Interviewer: The target is an Hpt domain-containing protein from Spirochaetia: MVPRALPSSSSMKVEISKDLEDLIPGYLDGIRKTVNDYKDFLSRDDWENLRVHGHRMKGSGGGYGFHFLTEKGKQIEDAAKEKDGDSIKAAITELDEYLGTLEIEFVDSEDW

The starting antibody Fv, each chain numbered sequentially, is: VH: QVQLQESGPGLVKPSETLSLTCTVSGFSISNRELHWVRQAPGKGLEWLGVILGDGETDYNTPFTSRLTISVDTSKNQFSLKLSSVTAADTAVYYCARYREGAAVHWGQGTLVTVSS VL: EIVLTQSPDFQSVTPKEKVTITCRASQSVDILLHWYQQKPDQSPKLLIKHASTSVSGIPSRFSGSGSGTDFTLTINSLEAEDAATYYCQQQEDRPITFGQGTKLEIK

Folding the sequences together gives this model.
């Protein structure tokens, strides 16, 4: 059972520790580039680069507090291993919507 | 109060399946990263795997063929099954809740011994 | 897989001394490096998150520094209760990995 919110037009609200605030813009810029790179890789059937970059997004997403990025990175990595372009295309669409509607609330780390 | 508590048999025979449950209180598991980590006696910490927010799992490479992590959200529990165990699987098993890459809450750990 | 190498493996220490423990990553982990304390027969406890951020309830004598590949945990004035094994851990990439541990004993 997945508790994740739907990728609809509603904003995606994410709470991130304040100690990461200065790094978040750079990380997300890199993620936006990666999502655009996925589109190019898919158009060229470059399954290996899809797998490698999906793996990297899976690994880093949760570390920066973006659980959704980890989920989509895993989806892209697994779909690349199976050459399932439809699943990758769906993940790219969801990533674009997520990044376009993302709202970040920086919270005190003492709330841990 | 956040608490994680592991439970299950402390002795498992070789070739059988090790089965553990982590019971969670103080937060809902349905939207959290929930991990299993183990520690062989006198050794360091070894990450086993995680269940993700969408219910999908990710396992450390040596365990991909033997490990299953699952959730029961109605009981606020998640579990581990490790098949075909050997003496090398003797360890203290911890469940943990991760946030932003760090294990912020740990269970107390349960020793599982694999022995005839 | 990112390998974390701690130094030293073992150190016998005197109360009130400053103690440093290092962790070196085989590739950059940015600041996604965390430190844990594990006392005998206990579960690990998070000490420092994101390389240098304090964790609530942890004594101020514990601090962390570093980024990229080289990280340090410092205990500024060691207390007897700090005898434990210390681990670094990263999640910049999966699998999640831990350092091999640094055991501190009291002289």
């Amino acid at each position: 059972m997945v508790p994740r919110a739907l990728p609809s037009s509603s904003s995606m609200k994410v709470e991130i520790s304040k100690d990461l605030e200065d790094l978040i813009p750079g990380y997300l810029d890199g993620i936006r580039k990666t999502v655009n790179d996925y589109k190019d890789f898919l158009s060229r059937d470059d399954w290996e680069n899809l797998r490698v970059h999906g793996h990297r997004m899976k690994g880093s997403g949760g570390g920066y507090g973006f659980h959704f990025l980890t989920e989509k990175g895993k989806q892209i990595e697994d779909a690349a291993k199976e050459k399932d372009g439809d699943s990758i295309k769906a993940a790219i669409t969801e990533l674009d919507e997520y990044l376009g509607t993302l709202e970040i609330e920086f919270v005190d780390s003492e709330d841990w | 109060q956040v608490q994680l508590q592991e439970s299950g048999p402390g002795l498992v025979k070789p070739s059988e399946t090790l089965s553990l449950t982590c019971t969670v209180s103080g937060f809902s598991i349905s939207n959290r990263e929930l991990h299993w980590v183990r520690q062989a006696p006198g050794k360091g910490l070894e990450w086993l795997g995680v269940i993700l927010g969408d219910g999908e799992t990710d396992y450390n490479t040596p365990f991909t063929s033997r490990l299953t992590i699952s959730v029961d959200t109605s009981k606020n529990q998640f579990s581990l099954k490790l098949s075909s165990v050997t003496a090398a699987d003797t360890a203290v098993y911890y469940c943990a809740r991760y946030r932003e890459g760090a294990a912020v809450h740990w269970g107390q750990g349960t020793l599982v011994t694999v022995s005839s | 897989e990112i390998v974390l190498t701690q130094s030293p493996d073992f150190q016998s220490v005197t109360p009130k001394e400053k103690v440093t423990i290092t962790c070196r990553a085989s590739q950059s982990v940015d600041i996604l490096l965390h430190w844990y304390q594990q006392k005998p027969d206990q579960s690990p406890k998070l000490l420092i998150k994101h390389a240098s951020t304090s964790v609530s309830g942890i004594p101020s004598r514990f601090s962390g520094s570093g980024s990229g590949t080289d990280f340090t945990l410092t205990i500024n004035s060691l207390e007897a209760e700090d005898a434990a094994t210390y681990y670094c851990q990263q999640q910049e990439d999966r699998p999640i990995t831990f350092g091999q541990g640094t055991k501190l004993e009291i002289k």

Designer: Every structure and binding outcome discussed here is computed, and none is measured.

Interviewer: The first trial is heavy G101Y in CDR-H3, where glycine grazes target Gly62 and Gly63. What happens?

Designer: It scores far below the start, with no reliably predicted binding arrangement. There is probably no room for a ring so close to the target backbone.

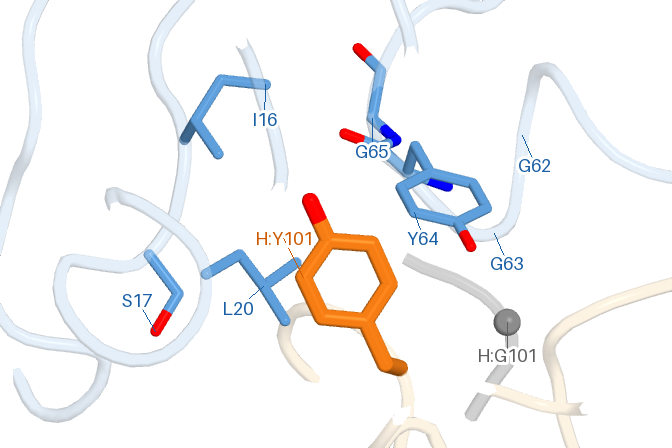
Heavy G101Y near target Gly62 and Gly63, with the old side chain gray, the new one orange and target residues blue. The close-ups each come from a single predicted structure, whose polar contacts are dashed; the description keeps to bonds found in a majority of the models.

Interviewer: In CDR-H2, heavy Glu56 just reaches target Lys74. What about E56F?

Designer: It comes out ahead in the prediction and becomes the running best. The ring lies against target Thr70, Glu71 and Lys74, likely covering the nonpolar portions of these polar helix residues.

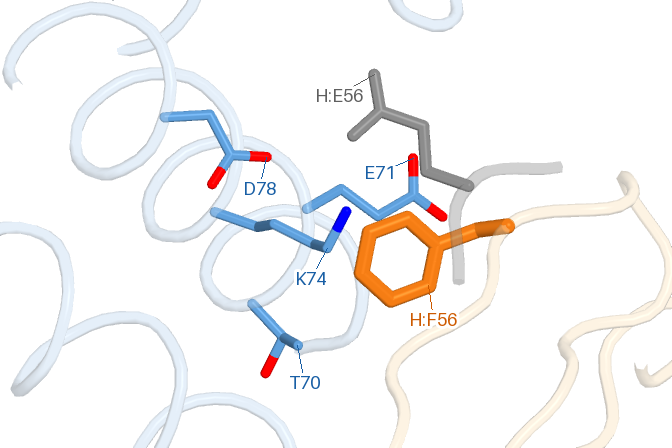
Heavy E56F with target Thr70, Glu71 and Lys74.

Interviewer: Light K49Y replaces a framework lysine that pairs with target Asp19, hydrogen-bonds to Ser109 and touches Trp112. The result?

Designer: It scores level with the running best, so lysine stays. Tyrosine retains only the Trp112 contact, but light His50 gains a hydrogen bond to target Asp19, which may compensate.

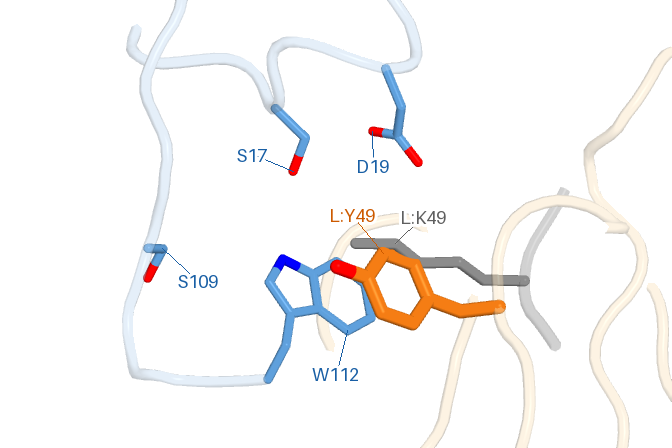
Light K49Y with target Asp19, Ser109 and Trp112.

Interviewer: Light Glu92 in CDR-L3 shares a backbone hydrogen bond with target Ser60. How does E92F fare?

Designer: It is superior by the score and is carried forward. That bond persists, while target Asp19 trades its salt bridge with light Lys49 for hydrogen bonds with light His50 and Thr53. The phenylalanine's own contacts don't explain the gain.

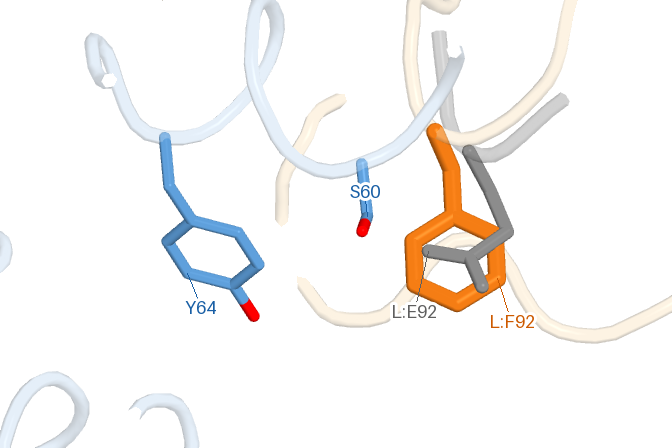
Light E92F with target Ser60 and Tyr64.

Interviewer: And light L32Y, where the CDR-L1 leucine rests against target Gly63 and Tyr64?

Designer: The modelled interaction gets much weaker. Tyrosine touches and hydrogen-bonds to target Tyr64 but leaves Gly63, and light Asp30 loses its own bond to Tyr64. The larger ring seems to disturb a close fit.

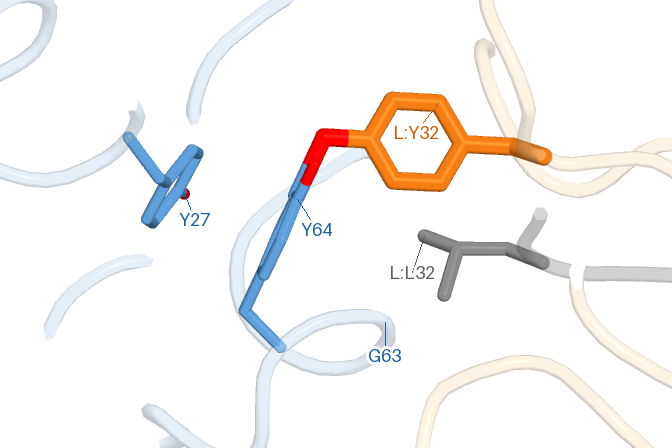
Light L32Y with target Tyr27, Gly63 and Tyr64.

Interviewer: Heavy Glu100 in CDR-H3 hydrogen-bonds to target Ser17, touches Leu20 and sits near the similarly charged Asp19. What does E100S do?

Designer: The prediction hardly moves, and glutamate stays. Serine exchanges those contacts for one with target Trp112, while heavy Arg99 pairs with target Glu15. These gains and less charge repulsion may offset the lost bonds.

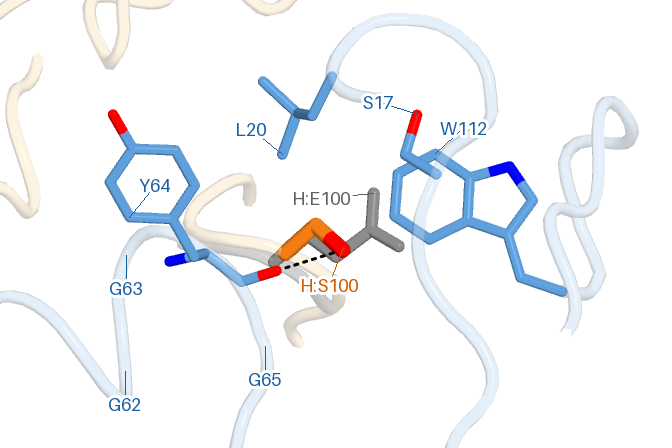
Heavy E100S with target Ser17, Leu20 and Trp112.

Interviewer: Its neighbor, heavy Arg99, leans on target Trp112. How about R99I?

Designer: It scores about the same and isn't kept. Isoleucine also meets Trp112, suggesting that this contact depends more on carbon surface than on charge.

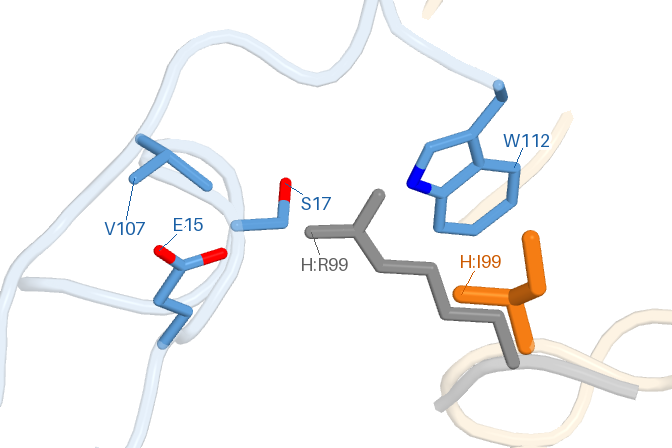
Heavy R99I with target Glu15 and Trp112.

Interviewer: Heavy Phe56 covers target Thr70, Glu71 and Lys74. What follows from F56M?

Designer: That replacement is inferior by the score. Methionine reaches Glu71 and Lys74 but misses Thr70, so the broad, rigid ring probably suits this helix face better.

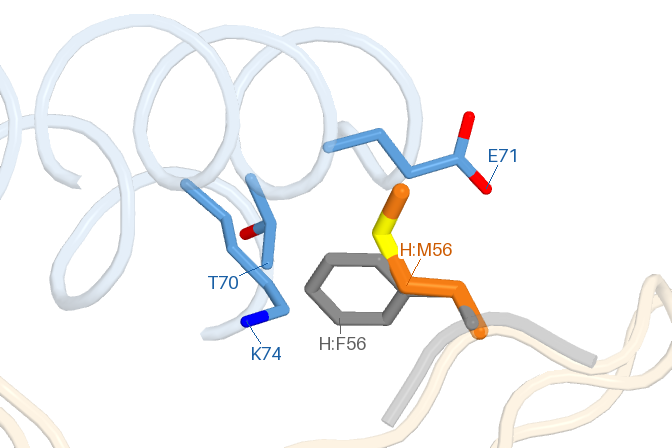
Heavy F56M with target Thr70, Glu71 and Lys74.

Interviewer: Light Phe92 holds target Ser60 through its backbone. And F92L?

Designer: The score is essentially unchanged, so phenylalanine remains. Leucine keeps the bond and also nestles against Ser60. The earlier gain may reflect losing glutamate or adding hydrophobicity, with no need for a ring.

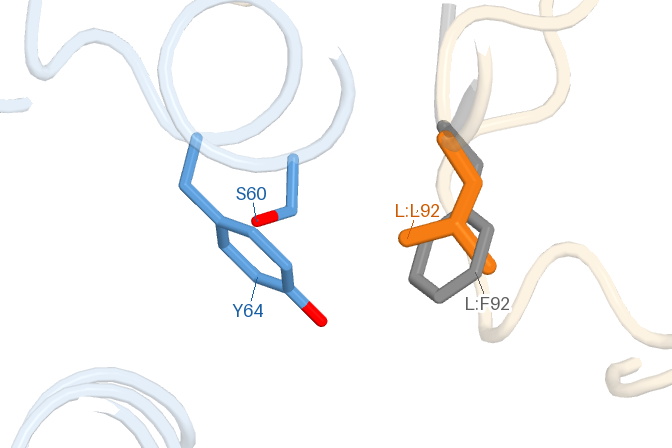
Light F92L with target Ser60 and Tyr64.

Interviewer: In CDR-L2, light Thr53 touches and hydrogen-bonds to target Asp19. What does T53Y give?

Designer: Roughly a tie in the prediction, leaving threonine in place. Tyrosine still touches Asp19 and bonds to its backbone instead, apparently an even exchange.

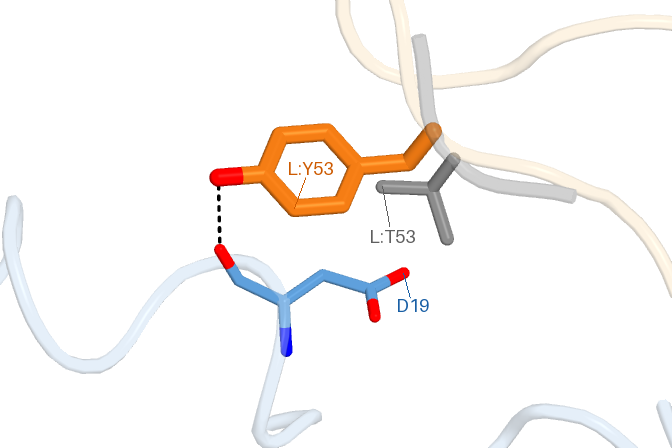
Light T53Y with target Asp19.

Interviewer: Light Gln91 in CDR-L3 sits against target Gly63. How does Q91L do?

Designer: It comes out behind in the prediction. Leucine contacts target Gly59 instead. Heavy Gly101 gains a backbone bond to target Gly62, but light His50 and Thr53 lose their bonds to target Asp19. The branched side chain may shift how the light chain sits.

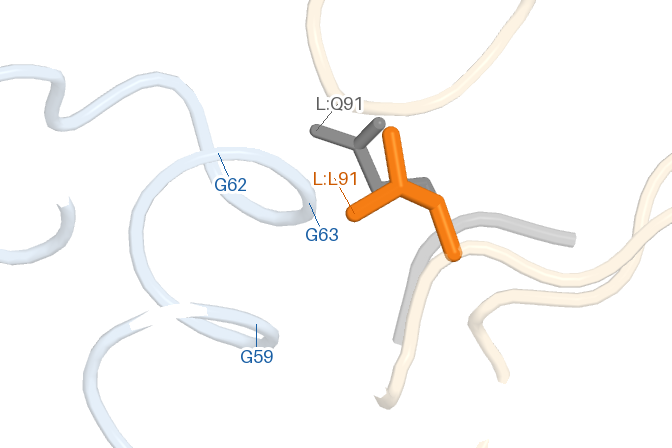
Light Q91L with target Gly59, Gly62 and Gly63.

Interviewer: Heavy E100D shortens the glutamate that reaches target Ser17 and Leu20. What is the effect?

Designer: It scores below the running best. Aspartate keeps the bond to Ser17's backbone and meets target Trp112, but loses Ser17's side chain and Leu20. Unlike serine, it may pay the cost of a charge here, without glutamate's compensating reach.

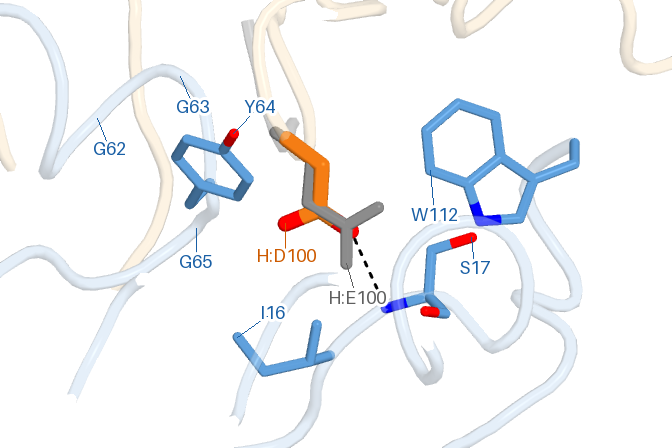
Heavy E100D with target Ser17 and Trp112.

Interviewer: Light Ser56 in CDR-L2 has no lasting contact with the target. What about S56K?

Designer: The modelled interaction holds steady, and serine stays. Lysine only brushes target Glu110, probably too loosely for the opposite charges to matter.

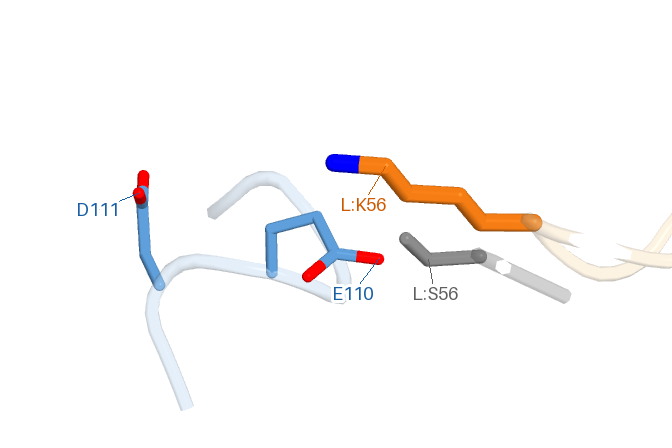
Light S56K with target Glu110 and Asp111.

Interviewer: Light Arg94 in CDR-L3 lies along target Lys58, and its backbone bonds to target His55. And R94Y?

Designer: It scores on a par and isn't adopted. Tyrosine preserves both contacts and adds target Gly59. The backbone bond likely matters more than which of these side chains is present.

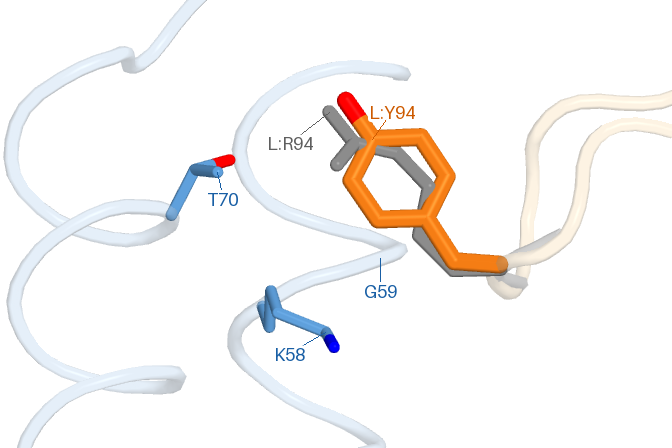
Light R94Y with target Lys58 and Gly59.

Interviewer: Light Q91G removes the glutamine side chain touching target Gly63. Where does that land?

Designer: The modelled interaction gets stronger, making this the running best. Glycine skims target Gly59, Gly62 and Gly63. Light Phe92 reaches target Tyr64 and heavy Gly101 bonds to target Gly62, though light Asp93 loses its bond to target His55. The Gly62 bond also appears with leucine, so it can't be the whole explanation. Removing bulk probably lets the loops settle against the helix.

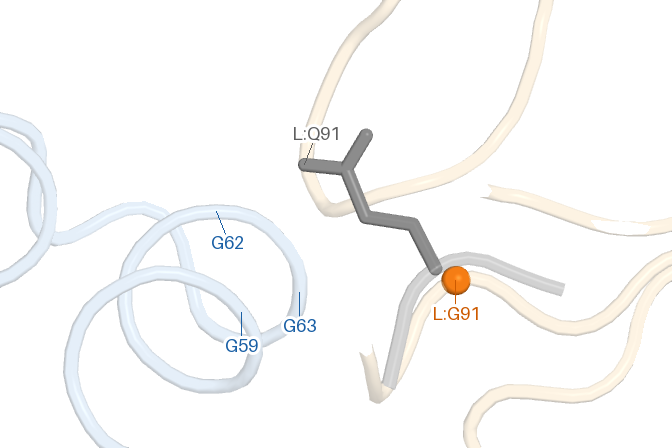
Light Q91G with target Gly59, Gly62 and Gly63.

Interviewer: Heavy Glu100 still engages target Ser17 and Leu20. What happens with E100Y?

Designer: By the score, it is inferior. Tyrosine spreads across target Ile16, Ser17, Leu20, Tyr64, Gly65 and Trp112, but the bond to Ser17's side chain goes. Heavy Gly101 also loses target Gly62, and light Ile31 loses target Leu20. The ring may gain its contacts by displacing its neighbors.

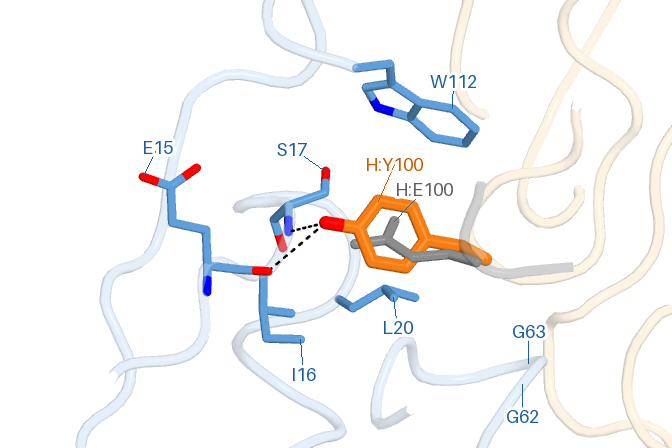
Heavy E100Y with target Ile16, Ser17, Leu20 and Trp112.

Interviewer: Heavy Asp54 in CDR-H2 forms a salt bridge with target Arg4 and lies near target Glu71. How does D54K fare?

Designer: It comes out about even in the prediction, so aspartate stays. Lysine finds no stable partner, and losing both an attraction and a repulsion may cancel out.

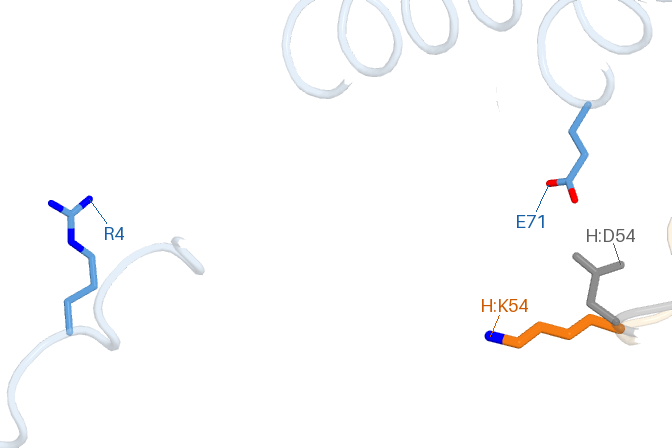
Heavy D54K with target Arg4 and Glu71.

Interviewer: Which design is best overall?

Designer: The one carrying heavy E56F, light E92F and light Q91G. It scores far above the start, with a confidently predicted interface: VH: QVQLQESGPGLVKPSETLSLTCTVSGFSISNRELHWVRQAPGKGLEWLGVILGDGFTDYNTPFTSRLTISVDTSKNQFSLKLSSVTAADTAVYYCARYREGAAVHWGQGTLVTVSS VL: EIVLTQSPDFQSVTPKEKVTITCRASQSVDILLHWYQQKPDQSPKLLIKHASTSVSGIPSRFSGSGSGTDFTLTINSLEAEDAATYYCQQGFDRPITFGQGTKLEIK

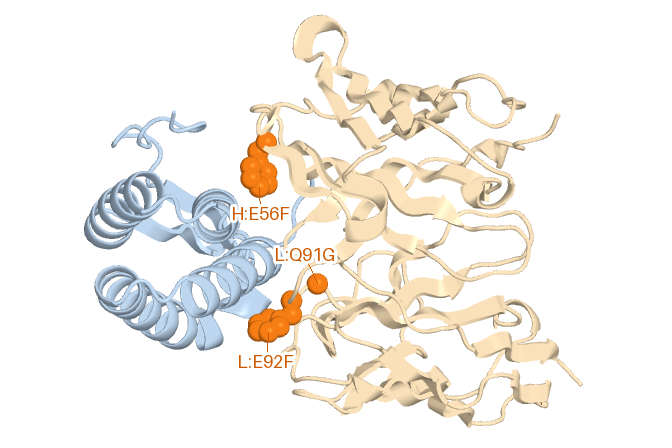
The final complex, with the target pale blue, the binder pale orange and side chains differing from the start as orange spheres.

Interviewer: What does this target want from a binder?

Designer: The predictions favor a ring at heavy 56 over target Thr70, Glu71 and Lys74, and a hydrophobic residue, phenylalanine or leucine, at light 92. Against the glycine-rich helix from target Gly59 to Tyr64, they favor a close approach, with glycine at light 91 and heavy 101 and leucine at light 32. At heavy 100, glutamate reaches target Ser17, though serine scores similarly.

Around these, the modelled interface rests on heavy Glu33 and Leu52 at target His67, heavy Asp58 at target Lys58, heavy Arg97 at target Asp111 and Trp112, and light Ile31 and His50 at target Leu20, although no trial tests those positions.

The predictions argue against tyrosine at heavy 101 or light 32 most strongly, and also against leucine at light 91, methionine at heavy 56, and aspartate or tyrosine at heavy 100. Extra contacts seem worthwhile only where the neighboring loops keep their fit.